A methionine in a loop, with a glutamate beside it, marked the site on the target, the ATP synthase epsilon chain from the Patescibacteria group. The nearby strands offered a patch of aliphatic and aromatic side chains, along with several charged ones.

Target sequence: MPKNKLKFKIVTMEKVTYEDEIDQVTVPTEVGEITVLAKHAPLVSILKSGELKIKKDGYTVSLFVSGGFLEIRRNSEVYVLADVAERVEEINEEAAREAMRRAQEMQKQKQHRTDVDFAKLQAIINREVSRLKIAEKHRRTKK

Starting sequence of the 63-residue minibinder: MSPLQRALYVELRELVRRHGGTPAFKRKREAVIGIFPLTRSEKFQVLAKALIEHQEEERRRRQ

In silico complex, binder last:
Amino acid sequence: MPKNKLKFKIVTMEKVTYEDEIDQVTVPTEVGEITVLAKHAPLVSILKSGELKIKKDGYTVSLFVSGGFLEIRRNSEVYVLADVAERVEEINEEAAREAMRRAQEMQKQKQHRTDVDFAKLQAIINREVSRLKIAEKHRRTKK
Amino acid sequence: MSPLQRALYVELRELVRRHGGTPAFKRKREAVIGIFPLTRSEKFQVLAKALIEHQEEERRRRQ
Repeated sequence: MPKNKLKFKIVTMEKVTYEDEIDQVTVPTEVGEITVLAKHAPLVSILKSGELKIKKDGYTVSLFVSGGFLEIRRNSEVYVLADVAERVEEINEEAAREAMRRAQEMQKQKQHRTDVDFAKLQAIINREVSRLKIAEKHRRTKK
Repeated sequence: MSPLQRALYVELRELVRRHGGTPAFKRKREAVIGIFPLTRSEKFQVLAKALIEHQEEERRRRQ
């Protein structure tokens, strides 16, 4: 195995959605962004919604990730376990805007009736805002 | 892996083999996972192991 490579996989609840040997990955976690290189010490951290950035042989691959864990194992094996993992080029901005709008509308109704579901709806809104910001960032750089 | 995690792993390996990539997978997966008294993190880690091993098994068959 090359000394400067990571064995990297992204796993969702449905499938392994990304697999490669890579130079580094930068992962959004609740304690901040973590950049992982070969021979990183073992670690488990909770994912934060945001952009996951992969570098391999001069290329950068970006994905939106949400809900899950980063797991760094010995022998430069790195796993990201995510509820959502999608390439930024594949983000459906129209669907994300609709999901955000619906959650915001439901939050207004819940605010007037109960506070029980407010935080749940806010989490959905925050996730979709994050998804849209990342999509916008990469739409500008595609040109 | 604990005996309970191993039991879940066996069930998930069979579920992925029979229903992976089908419309029913999500519902059947949640039903199986829901009856095990494990944390969300433990359930996700066992599921990930089952999915990874299935992928590797499929790769070996194609070779």

The binder's second helix met that loop at target M13 and E14, while its third helix lay across the strands, touching target V11, F69, Y79 and L81. Each design below made one swap in the template, meaning the best design up to that point, and was compared with it. All structures and binding effects described here were computed, and none was measured.

The swap F25->Y, in the second helix, gave a predicted gain in binding. Phenylalanine had rested against target E14, and tyrosine kept that contact while adding a hydrogen bond to the backbone of target M13. The hydroxyl probably helped fasten the loop without sacrificing the packing of the ring. This design became the template.

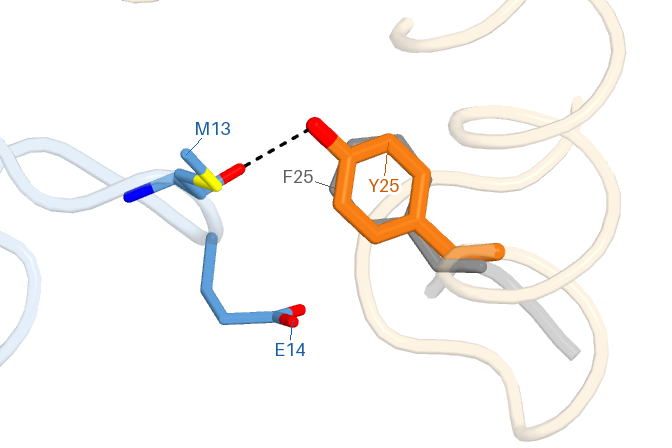
F25->Y beside target M13 and E14, with the old side chain in gray, the new one in orange and target residues in blue. In every panel, a dashed line is a polar contact in that particular model; only those that persist from model to model count as bonds in the text.

In the third helix, L51->H was predicted to weaken binding greatly. Leucine had fitted against target V11, M13, E14 and K15, where strands and loop meet; with histidine, the binder could not be placed reliably. A polar, rigid ring was probably a poor substitute for leucine's hydrocarbon surface. The template kept L51.

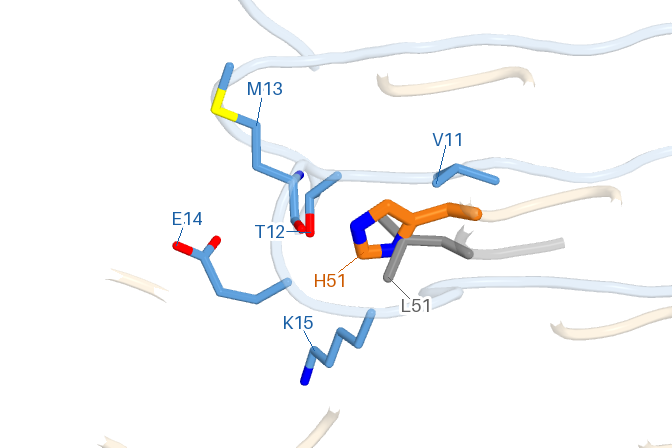
L51->H among target V11, T12, M13, E14 and K15.

The design with I33->F, in the second helix, was expected to be a stronger binder. Isoleucine had made no lasting contact with the target, whereas phenylalanine reached M13, and aromatic rings often pair well with methionine. Elsewhere, binder Q45 replaced S41 against target F69, and binder Q55 lost a hydrogen bond to target E19. The swap was carried forward.

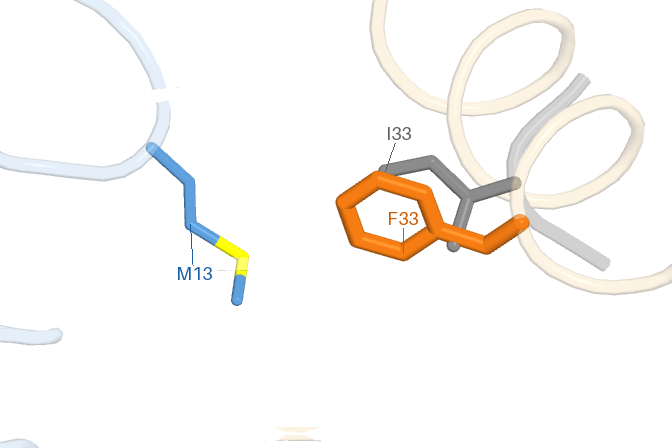
I33->F next to target M13.

Reversing a charge in the third helix, E56->K, brought a large predicted loss. The glutamate had formed a salt bridge with target K9, and the lysine design had no dependable bound arrangement. Turning an attraction into a likely repulsion could account for this. E56 stayed.

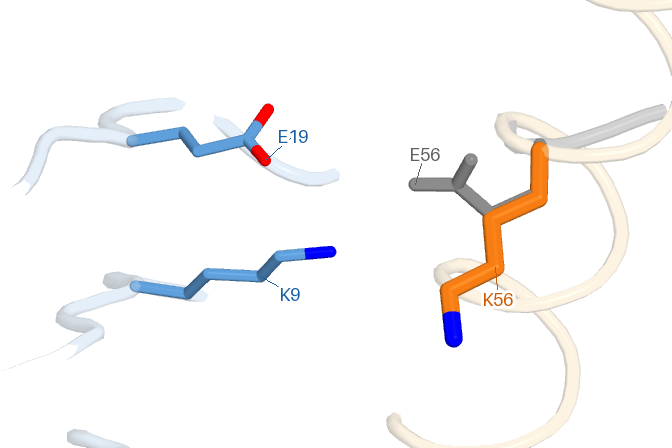
E56->K near target K9 and E19, with the variant laid onto the template's pose.

F44->L, also in the third helix, was predicted to weaken binding sharply and was set aside. The ring had spanned target T12, M13, L81 and A82, but leucine reached only M13 and L81. The salt bridges from binder R29 to target E14 and from binder R40 to target D83 disappeared, as did the contact of binder F33 with M13. New contacts from binder A48 and Q55 evidently did not compensate.

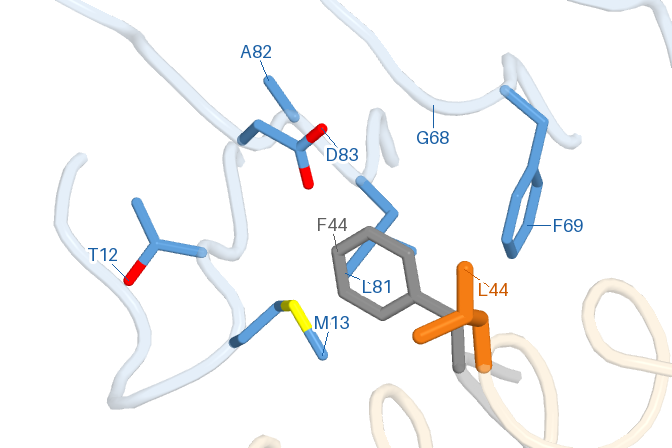
F44->L amid target T12, M13, F69, L81 and A82.

A smaller residue at the same position, F44->V, also gave a large predicted loss. Valine touched only target L81. The salt bridge to target D83 was again missing, and binder A48 and I52 lost their contacts with target V11 and K9, respectively. Valine seemed too short to join loop and strand, and the template was unchanged.

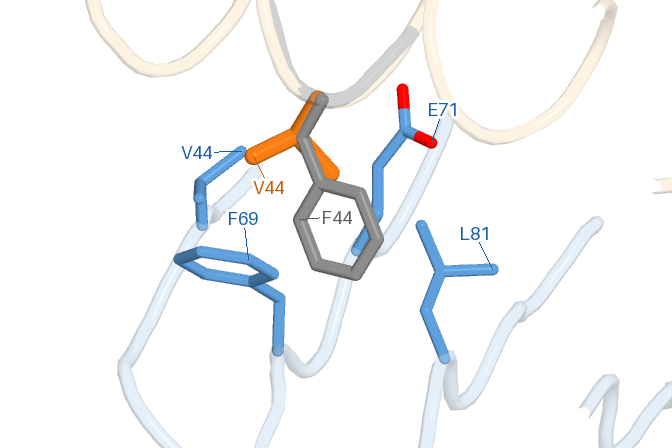
F44->V with target V44, F69, E71 and L81, the old binder laid onto the new pose.

With F44->M, the design was expected to be a much weaker binder. Methionine only grazed target M13, G68, F69, L81 and D83, and binder R40 once more lost its salt bridge. A flexible hydrophobic chain apparently could not supply the broad, firm surface of the ring, so F44 remained.

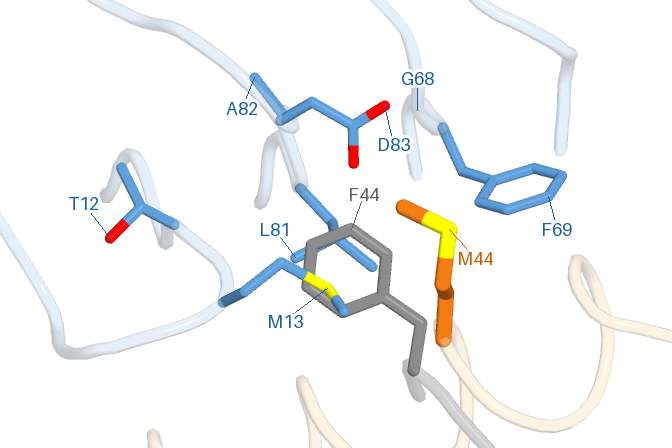
F44->M with target M13, G68, F69, L81 and D83.

A large predicted loss followed I52->W, farther along the third helix. Isoleucine had nestled among target K9, V11, V16 and Y79, while tryptophan left the binder without a well-defined position. The indole was probably too bulky for that space. The swap was dropped.

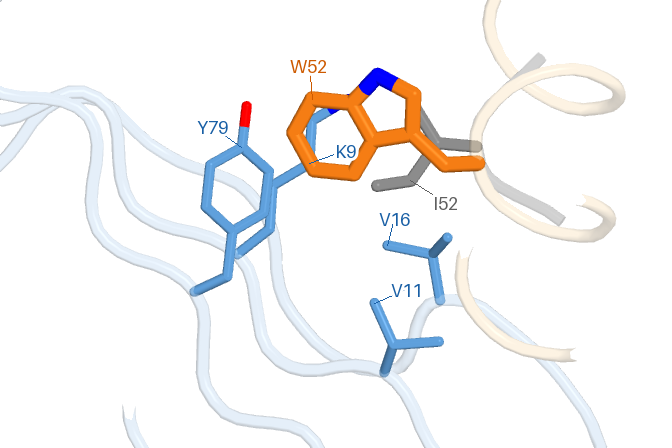
I52->W among target K9, V11, V16 and Y79.

S41->L, near the start of the third helix, was predicted to strengthen binding greatly. Serine had only brushed target F69; leucine settled against both F69 and V44 of the target, plausibly covering hydrophobic surface that a small polar residue left exposed. Binder R40 also gained contact with F69, and binder Q45 left that ring for a hydrogen bond to target E71. Binder K49 was no longer near the like charge of target R73, although binder A48 lost contact with target L81. This design became the template.

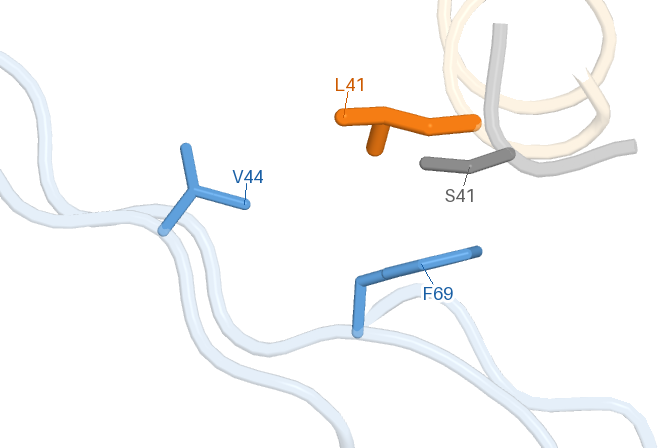
S41->L beside target V44 and F69.

On this template, F44->I produced a large predicted loss and was not kept. Phenylalanine had contacted target T12, M13, F69, L81 and A82, but no convincing complex emerged with isoleucine. Together with leucine, valine and methionine, this suggested that hydrophobicity alone was insufficient and that the size and flat shape of the ring mattered.

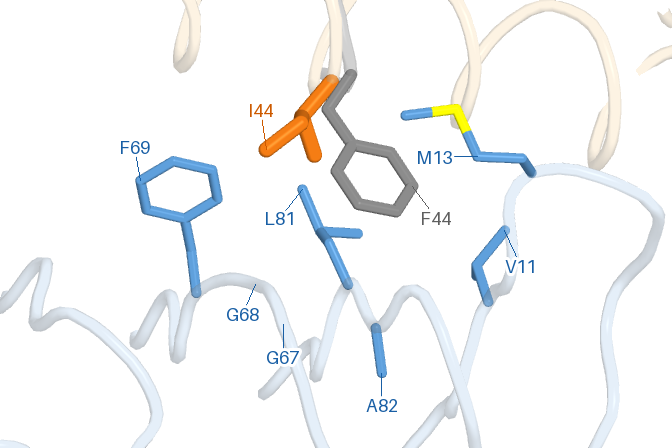
F44->I near target M13, F69, L81 and A82, with the variant laid onto the template's pose.

Q55->D, toward the end of the third helix, left predicted binding about the same. Aspartate preserved glutamine's contact with target V16 while placing a negative charge near target E19. Any repulsion appeared to cost little, perhaps because water screened it. The template retained Q55.

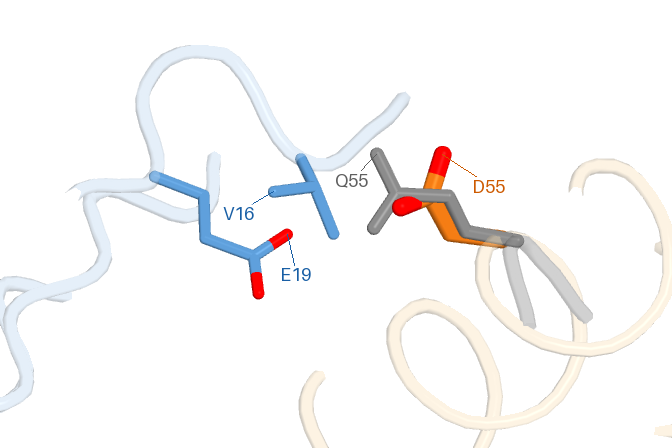
Q55->D next to target V16 and E19.

The swap I52->V made no appreciable difference to predicted binding. Isoleucine had touched target K9, V11 and Y79, and valine kept only K9. The position thus seemed to tolerate a little less bulk far more readily than the added bulk of tryptophan. I52 was retained.

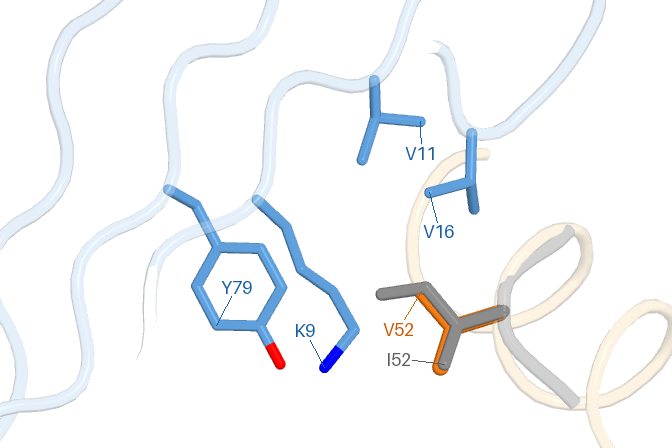
I52->V among target K9, V11, V16 and Y79.

The design with H19->Y, in the first helix, was expected to bind about as well as the template. Neither side chain made a persistent contact with the target, consistent with a position outside the interface. The swap was not carried forward.

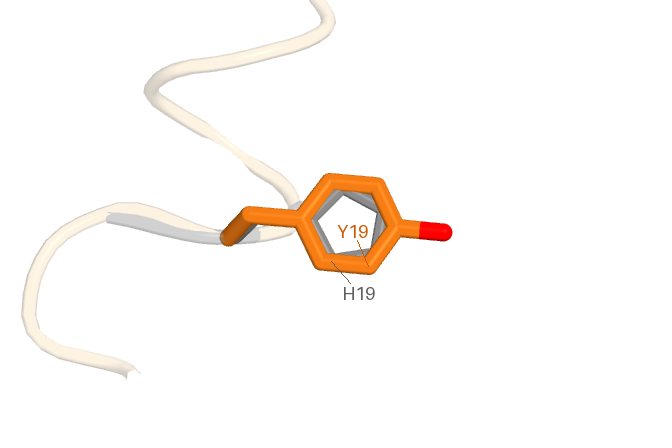
H19->Y, with no target residue close enough to be drawn.

L51->F was predicted to weaken binding. Phenylalanine met the same target residues as leucine: V11, M13, E14 and K15. Binder I52 lost contact with V11, while binder R29 gained a hydrogen bond to the M13 backbone. The larger ring may have crowded its neighbour, but the contacts did not clearly explain the loss. Leucine stayed.

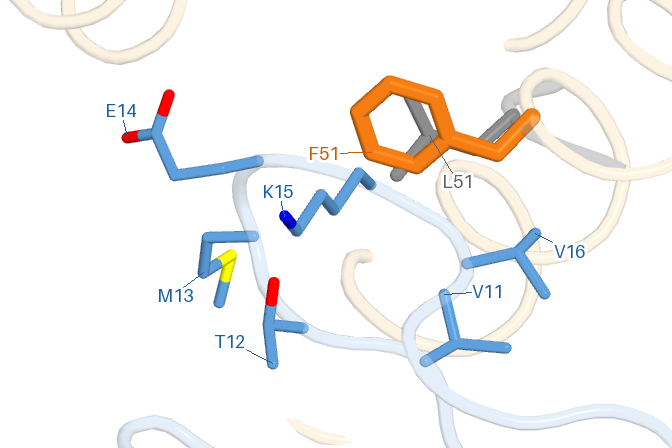
L51->F along the target stretch from V11 to V16.

For Q55->I, the result was a large predicted loss. Glutamine had lain against target V16, yet with isoleucine the binder's placement became uncertain. That contact offered no explanation, since isoleucine ordinarily packs well with valine. A branched, nonpolar side chain may have suited this part of the helix poorly. The template was unchanged.

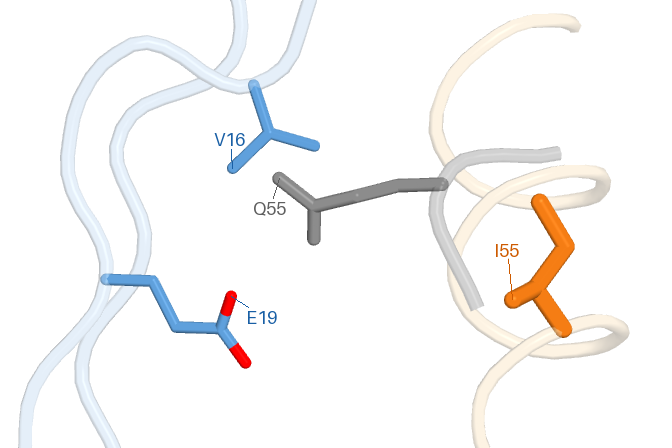
Q55->I near target V16 and E19, with the variant laid onto the template's pose.

Predicted binding was essentially unchanged by Q55->R. Arginine kept the contact with target V16 and extended to target E19, lying against it and forming a salt bridge. The cost of ordering and partly desolvating a long charged side chain may have offset the attraction. Glutamine was kept.

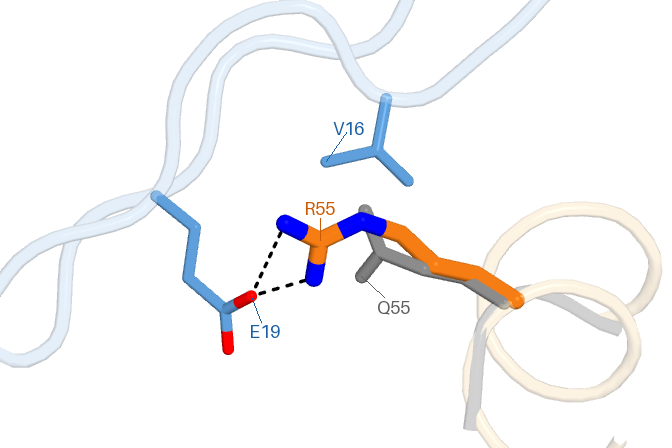
Q55->R beside target V16 and E19.

Back in the second helix, Y25->K was expected to make a far weaker binder. Tyrosine had covered target E14 and hydrogen-bonded to the backbone of target M13; the lysine design found no reliable way to sit on the target. Although lysine's charge complemented E14, it apparently could not replace the ring shared by tyrosine and phenylalanine. Y25 remained.

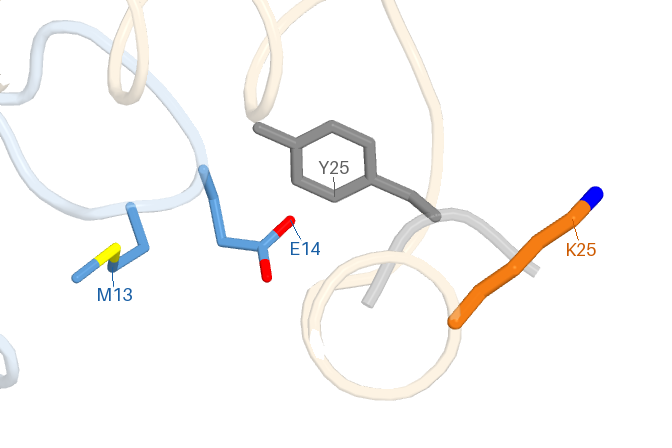
Y25->K near target M13 and E14, with the variant laid onto the template's pose.

R59->A, near the binder's C terminus, was predicted to be roughly neutral. Arginine's salt bridge with target E19 vanished, and alanine made no stable contact in its place. This peripheral ion pair probably contributed little. The template kept R59.

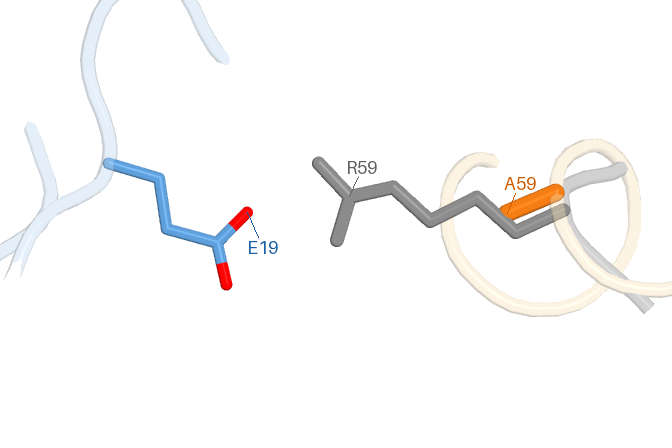
R59->A next to target E19.

The swap R29->M, in the second helix, led to a large predicted loss and was set aside. Arginine had leaned on target M13 and formed a salt bridge with target E14, whereas methionine held no consistent contact. The binder shifted, and its F44 lost touch with target T12. The arginine therefore seemed to help hold the binder in register with the loop.

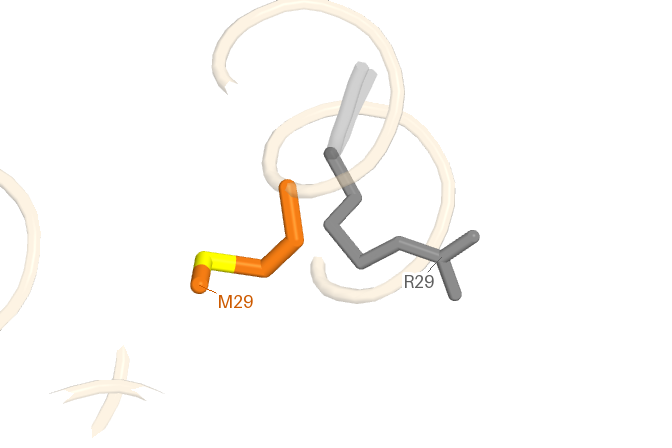
R29->M, with the old binder laid onto the new pose and no target residue close enough to be drawn.

The best design overall combined F25->Y, I33->F and S41->L. Its interface was modelled with confidence, and it was expected to be a much stronger binder than the starting design.

Final sequence: MSPLQRALYVELRELVRRHGGTPAYKRKREAVFGIFPLTRLEKFQVLAKALIEHQEEERRRRQ

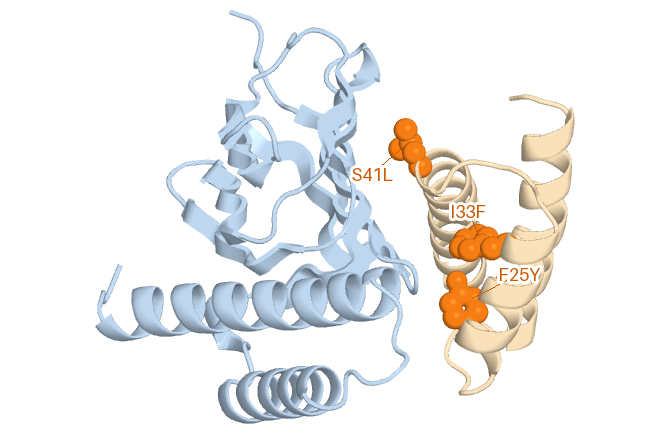
The whole final complex, with the target in pale blue, the binder in pale orange and the side chains that differ from the start as orange spheres.

Against this target, the predictions favored a binder that enclosed the M13 loop and covered the hydrophobic strands beside it. On the binder's second helix, that meant tyrosine at 25 for a ring and a hydrogen bond to the loop backbone, arginine at 29 to pair with target E14, and phenylalanine at 33 to reach M13. On the third helix, they favored phenylalanine at 44 to span loop and strands, leucine at 41 against target V44 and F69, leucine at 51, and a compact aliphatic residue, isoleucine or valine, at 52. Glutamate was much preferred to lysine at 56, although its salt bridge with target K9 was absent from the final model.

The predictions disfavored smaller or nonaromatic residues at binder position 44, histidine or phenylalanine at 51, tryptophan at 52, lysine at 25, methionine at 29 and isoleucine at 55. They left room for polar residues of either charge at 55, alanine at 59 and tyrosine at 19. Adding or removing a salt bridge to target E19 scarcely changed predicted binding, while the gains came with new contacts to the methionine loop and the nearby hydrophobic surface.